One tyrosine stands apart in this site: it comes from a helix, while its neighbours lie on β-strands and a loop. The target is a DRBM domain-containing protein from Erysiphe neolycopersici, and the binder is a nanobody.

Target sequence: MAGKYQVLLRILCVARGWDRPEYEIVKGNCGFYVIVVVNGYSFTGEEAYELDYAKELAAQEAYNYFK

Starting nanobody: QVQLVESGGGLVQAGDSLRLSCAASGRTDGIRFMAWFRQAPGKEREFVAAILAFSDRTYYADSVRGRFTISKDNAKNTVNLRMNSLKSEDTAIYYCAAYSASGPMKISDASDYNYWGQGTQVTVSS

This is the structural model for those sequences.
């Protein structure tokens, strides 16, 4: 089940006519961080131990930027 | 510090192909994106293509989509641009660029990239 910000970001992209968010997972020192690309912009979330949460942090950055 | 060096430019005929290479050296472990931009005489530097450092995900300007292919060789810290079906409008100095920060950035915006090569000239005669 996708997190709150991943869902909000997907809905925002549909409403704006943008392609779906593209998530790229990167191994960090103590976990993962995620780069999400939306509308030609790249957003890097904070590192998190759990991958699902790292994706949520990246989605939050993108959503807050465009909302 | 990252140093970028382009190579592979030259004079070719319309319809020809050419491969550009960009070698990255120095502290390359933080690079998120590598990209190609080009600048024709009297014009602003324009986006050509970009690739994520950690995946196969690529981005292209509409004017080159289907003709140009960006790729990387992580073992050599190099990024290549294969340019097929070249046109006179492709004549420009081609610059390699890299982004190594973590803030929001527009992939096609030259002002968001922190490292630049000195460029390699591509000239396409008709």
């Amino acid at each position: 089940m996708a997190g709150k910000y991943q869902v909000l970001l997907r809905i925002l992209c549909v409403a704006r006519g943008w392609d779906r968010p593209e998530y790229e997972i990167v191994k960090g020192n103590c976990g993962f961080y995620v780069i999400v690309v939306v509308n030609g912009y790249s957003f890097t979330g904070e590192e998190a131990y759990e991958l699902d949460y790292a994706k949520e942090l990246a989605a939050q950055e993108a959503y807050n930027y465009f909302k | 510090q990252v140093q970028l060096v382009e190579s592979g430019g030259g004079l070719v005929q319309a319809g020809d192909s050419l491969r550009l290479s960009c070698a990255a050296s120095g502290r390359t472990d933080g690079i998120r994106f590598m990209a190609w931009f080009r600048q024709a005489p009297g014009k602003e530097r324009e986006f050509v293509a970009a690739i994520l450092a950690f995946s196969d995900r690529t981005y292209y300007a509409d004017s080159v989509r289907g003709r140009f292919t960006i790729s990387k060789d992580n073992a050599k810290n190099t990024v290549n641009l294969r340019m097929n079906s070249l046109k006179s409008e492709d004549t420009a100095i081609y610059y390699c660029a890299a982004y190594s920060a973590s803030g929001p950035m527009k992939i096609s915006d030259a002002s968001d990239y922190n490292y630049w090569g000195q460029g390699t000239q591509v000239t396409v005669s008709s």

That tyrosine is the target's Tyr65. Its strands contribute the acidic Glu22 and Glu24, the hydrophobic Val26, Ile35 and Val37, and a stretch from Tyr41 to Thr44. Numbering is sequential along each chain, not by an antibody scheme. All structures and effects on binding here come from computation, not experiment. Each step makes substitutions in the parent, the best design so far.

## Step 1: F33V and Y59I

Problem: How is binding affected by F33V with Y59I?

Solution: Very negatively, the prediction says. In the parent, CDR1's Phe33 rests on target Ser42, while CDR2's Tyr59 hydrogen-bonds to target Glu22 and lies against Val37. Neither shorter replacement keeps a steady contact, and binder Arg57 loses its salt bridge to Glu24. Lost reach is a plausible cause at either position. The parent stays.

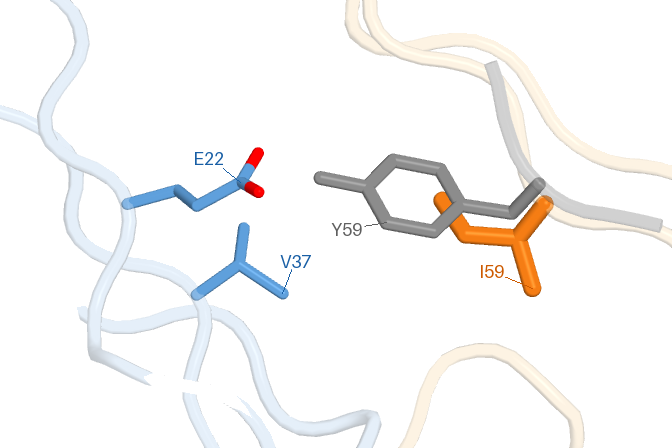
Y59I near target Glu22 and Val37, with the old side chain gray, the new one orange and target residues blue. Only one of the repeated predictions is pictured each time, with dashes for its possible hydrogen bonds; some don't hold up in repeat predictions, and the text doesn't count them.

## Step 2: F54L and K106N

Problem: Is binding preserved with F54L and K106N?

Solution: No, it is predicted to fall sharply. Leu54 in CDR2 still meets target Val26, and Asn106 in CDR3 still meets target Tyr41. Binder Tyr59, however, loses its hydrogen bond to Glu22. That indirect loss may matter, but cannot be assigned to either substitution. Neither is kept.

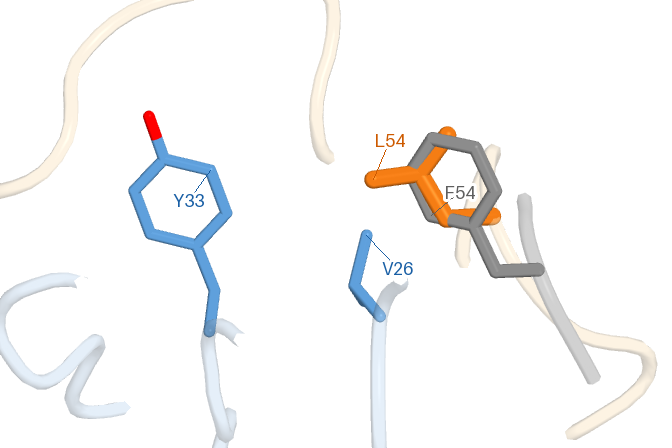
F54L beside target Val26 and Tyr33.

## Step 3: S55Y

Problem: Should I expect S55Y to leave binding intact, or change it?

Solution: Expect a change for the worse. Ser55 in CDR2 hydrogen-bonds to target Glu24. Tyrosine instead lies against Glu24 and Ile25 and bonds to the Ile25 backbone. The added contact apparently fails to replace a short hydroxyl paired with a carboxylate, and serine stays.

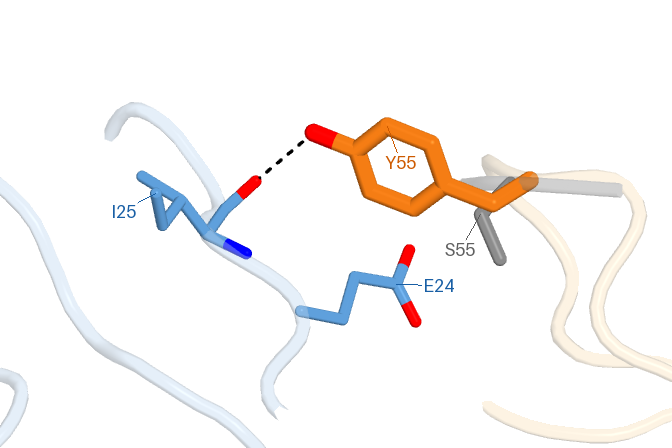
S55Y beside target Glu24 and Ile25.

## Step 4: S55F and K106R

Problem: Were the binder to carry S55F and K106R, how would it fare against the parent?

Solution: It is expected to fare worse. Phe55 touches target Glu24 but has no hydroxyl to bond with it, while Arg106 rests on target Tyr41 as lysine does. The result echoes S55Y, although arginine may share the blame. Both are dropped.

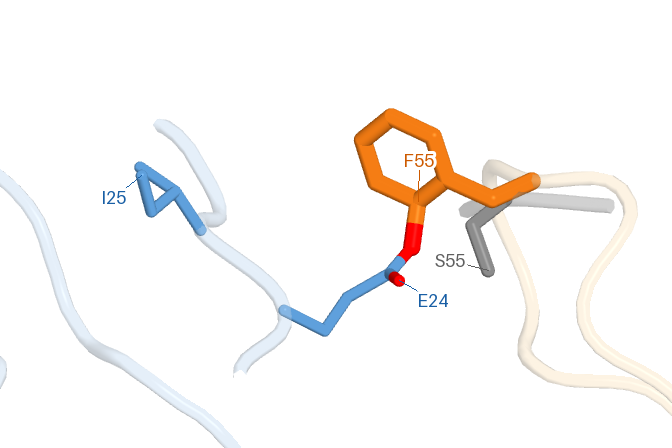
S55F beside target Glu24 and Ile25.

## Step 5: F33L and I107F

Problem: What do F33L and I107F do to binding?

Solution: They are predicted to weaken it greatly. In the parent, Phe33 meets target Ser42, and CDR3's Ile107 fits against target Val37 and Gly40, with a main-chain hydrogen bond to the latter. The variant cannot be placed reliably on the target, so there are no new contacts to interpret. The parent stays.

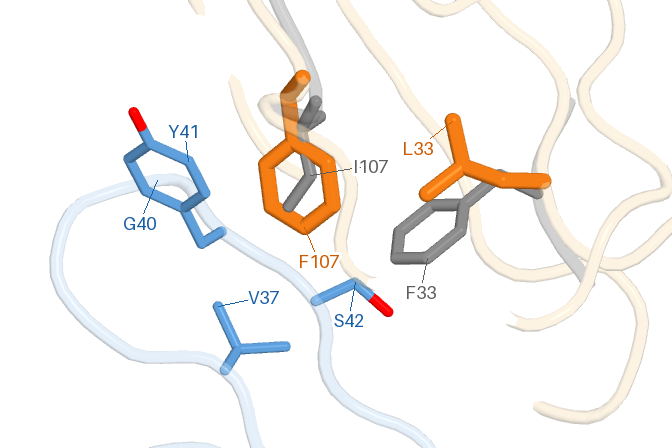
I107F and F33L near target Val37, Gly40, Tyr41 and Ser42.

## Step 6: F54N and Y59N

Problem: Does the variant with F54N and Y59N preserve binding?

Solution: No, predicted binding is much reduced. Asn54 only grazes target Val26, and Asn59 loses the tyrosine's hold on target Glu22 and Val37. As in step 1, replacing Tyr59 coincides with loss of binder Arg57's salt bridge to Glu24, suggesting that the ring helps position its neighbour. Neither substitution is kept.

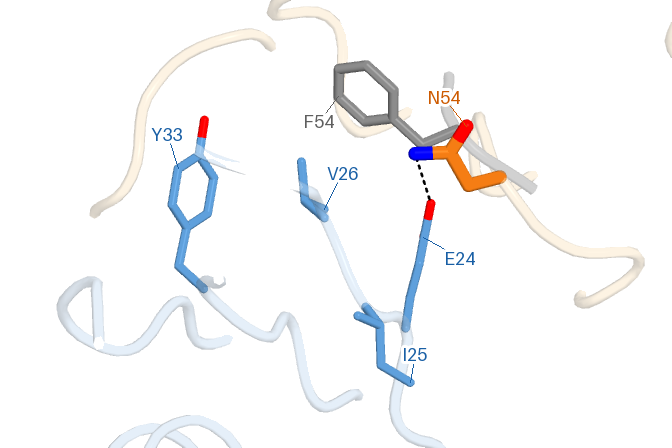
F54N near target Glu24, Ile25, Val26 and Tyr33.

## Step 7: L52N and R57Y

Problem: Should I expect L52N with R57Y to change binding or leave it intact?

Solution: Expect it to become far worse. In the parent's CDR2, Leu52 lies against target Glu24, and Arg57 forms salt bridges with both Glu22 and Glu24. The variant has no dependable bound model. Removing the positive charge that faces two acids is a natural suspect, but it is not tested alone. Both are dropped.

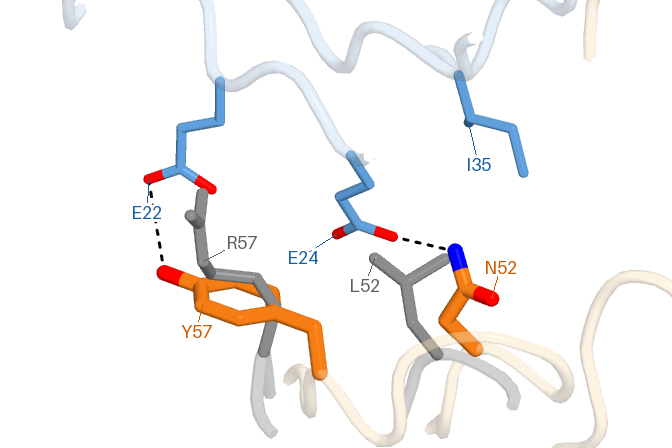
R57Y and L52N near target Glu22, Glu24 and Ile35.

## Step 8: F54S

Problem: How would a binder carrying F54S compare with the parent?

Solution: It is predicted to bind better. Serine keeps the contact with target Val26 that phenylalanine makes, so the ring seems dispensable. The contacts do not explain the gain, and the earlier leucine and asparagine here each came with a second substitution, preventing a clean comparison. F54S enters the parent.

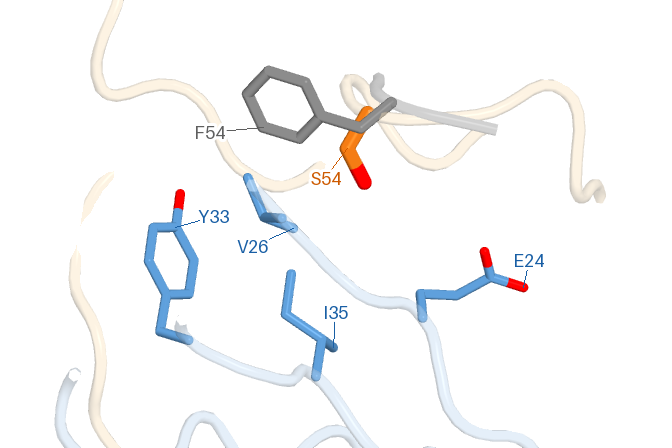
F54S near target Glu24, Val26, Tyr33 and Ile35.

## Step 9: Y59D

Problem: How is binding affected by Y59D?

Solution: Very negatively, by prediction. Aspartate keeps neither the hydrogen bond to target Glu22 nor the contact with Val37. Binder Arg57 shifts its packing from Glu22 to Val37, and binder Ser102 leaves target Thr44. Like isoleucine and asparagine, aspartate is probably too short, and it also brings negative charge toward an acidic patch. Tyr59 stays.

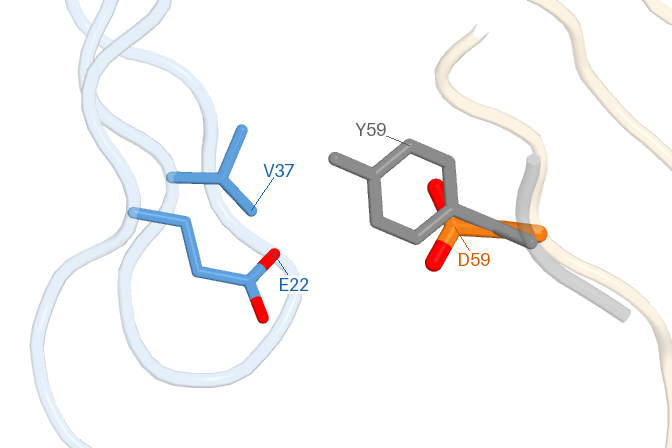
Y59D near target Glu22 and Val37.

## Step 10: S55Q and S102F

Problem: Is binding preserved with S55Q and S102F?

Solution: No, a large drop is predicted. Gln55 hardly reaches target Glu24, forfeiting serine's hydrogen bond, while Phe102 in CDR3 meets target Thr44 as serine does. Three larger residues at position 55 have now lost that bond, though Phe102 may add a cost of its own. The parent stays.

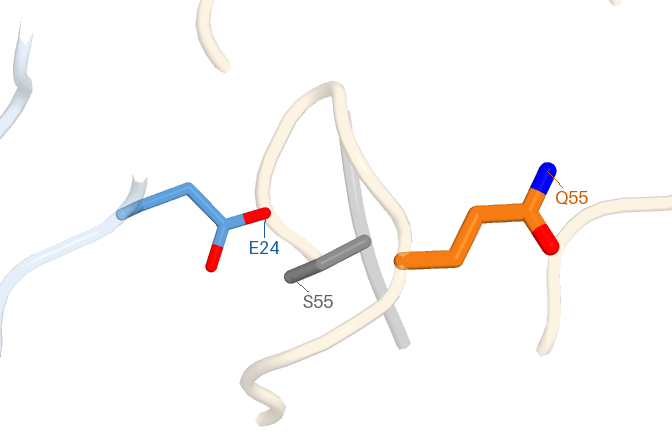
S55Q beside target Glu24.

## Step 11: R32A and G103Q

Problem: Should I expect binding to stay intact or change with R32A and G103Q?

Solution: Expect a large change for the worse. The parent's Arg32, in CDR1, leans on target Tyr33, and its Gly103, in CDR3, brushes target Ser42. No trustworthy arrangement emerges for the variant. Alanine may lack the reach, or glutamine may crowd a spot suited to glycine. Neither is kept.

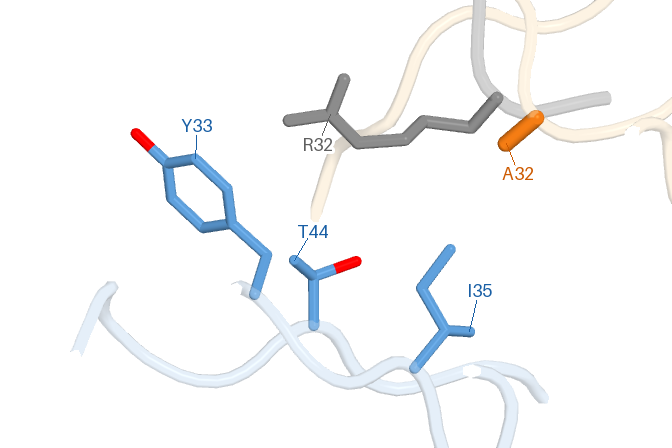
R32A near target Tyr33, Ile35 and Thr44.

## Step 12: L52F and S102T

Problem: Were the binder to carry L52F and S102T, how would it fare?

Solution: Worse than the parent, by prediction. Phe52 keeps leucine's contacts with target Glu24 and Ile35 and adds Val37, while Thr102 stays against target Thr44. These contacts do not account for the decline, and touching more of the target is evidently no guarantee. Both are dropped.

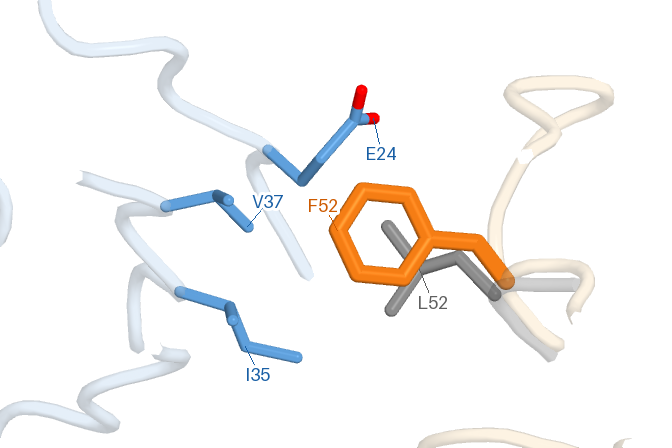
L52F beside target Glu24, Ile35 and Val37.

## Step 13: I107V

Problem: What effect does I107V have on binding?

Solution: A strongly negative one is predicted. Valine retains the main-chain hydrogen bond to target Gly40 but no longer packs against Gly40 or Val37. Binder Pro104 also loses touch with target Tyr65. Isoleucine's one extra carbon may therefore help seat the wider CDR3 loop, and Ile107 stays.

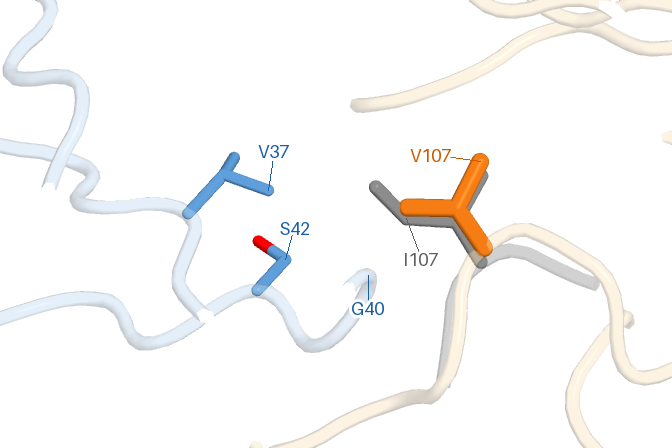
I107V near target Val37, Gly40 and Ser42.

## Step 14: F33W and Y113W

Problem: Is binding preserved with F33W and Y113W?

Solution: Preserved and improved, according to the prediction. Trp33 keeps phenylalanine's contact with target Ser42, adds a hydrogen bond to it and reaches Val37, as suits a larger ring with an NH donor. Position 113 in CDR3 makes no steady contact before or after, so Trp33 is the likelier contributor, though it is not isolated. The gain comes despite lost packing of binder Arg32 on target Tyr33, Arg57 on Glu22 and Met105 on Ser42. Both substitutions enter the parent.

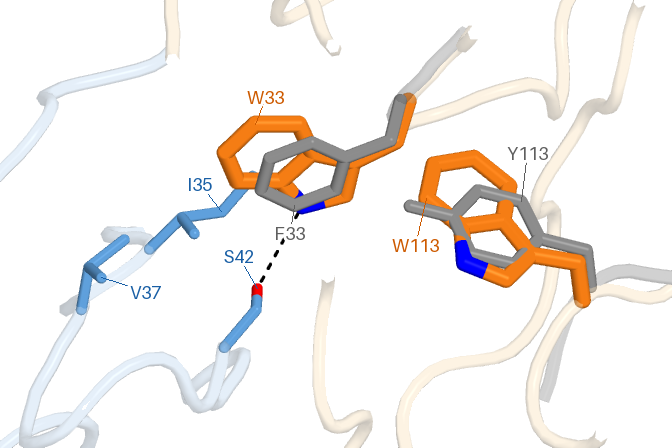
F33W and Y113W, with target Ile35, Val37 and Ser42.

## Step 15: R32K and S111N

Problem: Should I expect R32K with S111N to leave binding intact, or change it?

Solution: Expect a change for the better. Binder Arg32 now hydrogen-bonds to target Tyr33 and touches Thr44. Lysine gives up the bond but lies against Tyr33, Ile35 and Thr44, perhaps because its slimmer chain fits among them. Binder Arg57 and Met105 regain their packing on Glu22 and Ser42. Position 111 in CDR3 has no steady contact either way, although an indirect role remains possible. Both are carried forward.

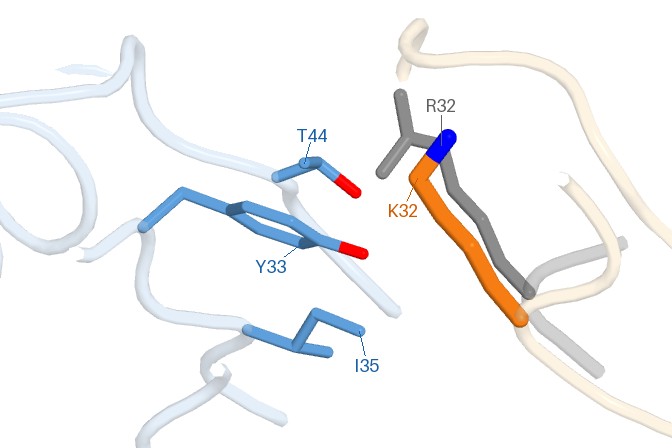
R32K beside target Tyr33, Ile35 and Thr44.

## Step 16: W33N and M105Y

Problem: How would a binder carrying W33N and M105Y fare against the parent?

Solution: It is expected to fare far worse. Asn33 merely skims target Ile35 and Ser42, losing tryptophan's packing and hydrogen bond. Tyr105 in CDR3 keeps methionine's packing and main-chain bond with Ser42. Binder Lys32, Ser54 and Arg57 gain hydrogen bonds, but Lys32 leaves target Ile35 and Thr44, and Leu52 leaves Glu24. Scattered polar gains apparently cannot replace the lost packing. The parent stays.

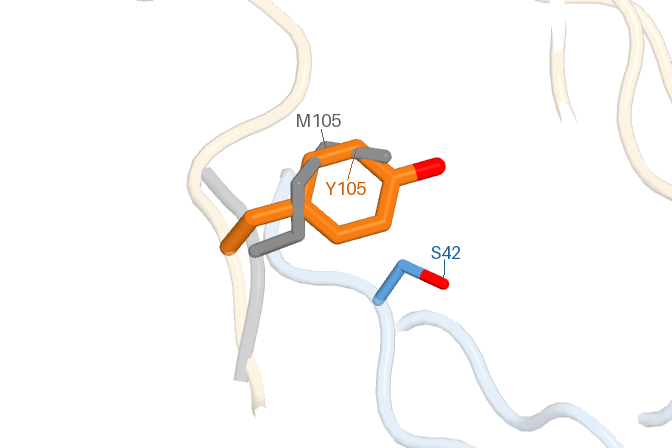
M105Y beside target Ser42.

## Step 17: L52R

Problem: How is binding affected by L52R?

Solution: Very negatively, the prediction says. Arg52 forms a salt bridge with target Glu24, and binder Ser54 gains a hydrogen bond there too. However, leucine's contact with target Ile35 disappears, as does the packing of binder Arg57 on Glu22 and Met105 on Ser42. A compact hydrophobic fit seems to matter more here than another charge pair. Leu52 stays.

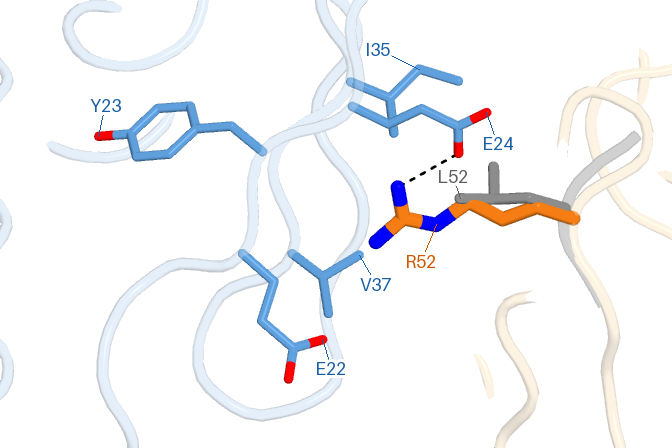
L52R near target Glu22, Tyr23, Glu24, Ile35 and Val37.

## Step 18: S100A and A101S

Problem: Is binding preserved with S100A and A101S?

Solution: Yes, predicted binding is essentially unchanged. In CDR3, position 100 has no steady target contact with either residue, and position 101 only brushes target Thr44 with either. Moving a hydroxyl between these peripheral spots seems to matter little. The parent is retained.

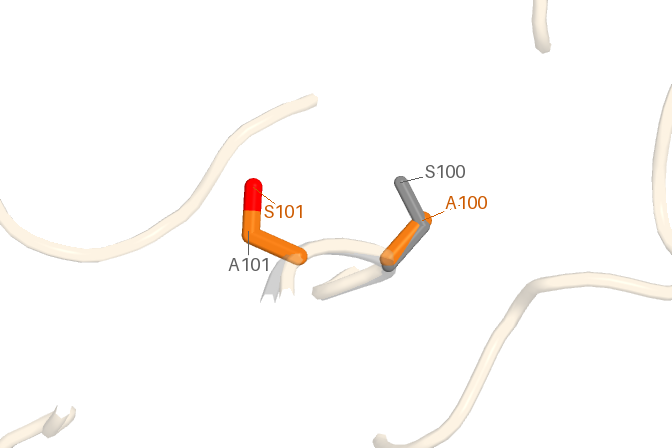
A101S and S100A, with no target residue close enough to be drawn.

## What the target wants

The best design is the one from step 15, carrying R32K, F33W, F54S, S111N and Y113W. It is predicted to bind far better than the starting nanobody, and its interface is modelled with confidence.

Final nanobody: QVQLVESGGGLVQAGDSLRLSCAASGRTDGIKWMAWFRQAPGKEREFVAAILASSDRTYYADSVRGRFTISKDNAKNTVNLRMNSLKSEDTAIYYCAAYSASGPMKISDANDWNYWGQGTQVTVSS

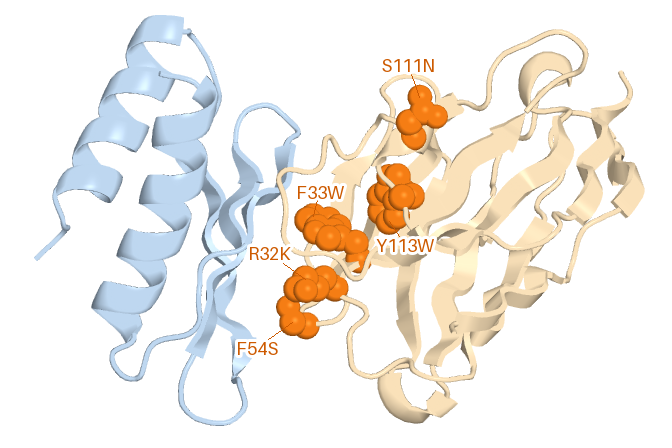
The final complex, with the target pale blue, the binder pale orange and side chains that differ from the start as orange spheres.

At the target's Glu22 and Glu24, the predictions favor a precise polar arrangement from CDR2: positive Arg57 bridging both acids, small Ser55 bonding to Glu24, and Tyr59 bonding to Glu22 while covering Val37. Beside these, they favor compact, hydrophobic Leu52 against target Ile35 and serine over phenylalanine at binder position 54.

From CDR1, they favor slender Lys32 across target Tyr33, Ile35 and Thr44, and a large hydrogen-bonding ring, Trp33, over target Val37 and Ser42, though each arrives with a partner substitution. From CDR3, the favored design keeps main-chain bonds from Met105 to target Ser42 and from Ile107 to Gly40, with Pro104 against Phe43 and Tyr65 and Lys106 against Tyr41.

The predictions argue against shortening binder Tyr59 or Ile107, enlarging Ser55, losing the ring at position 33, or placing arginine at position 52. On this surface, an added contact or salt bridge tends not to pay when it displaces an existing fit.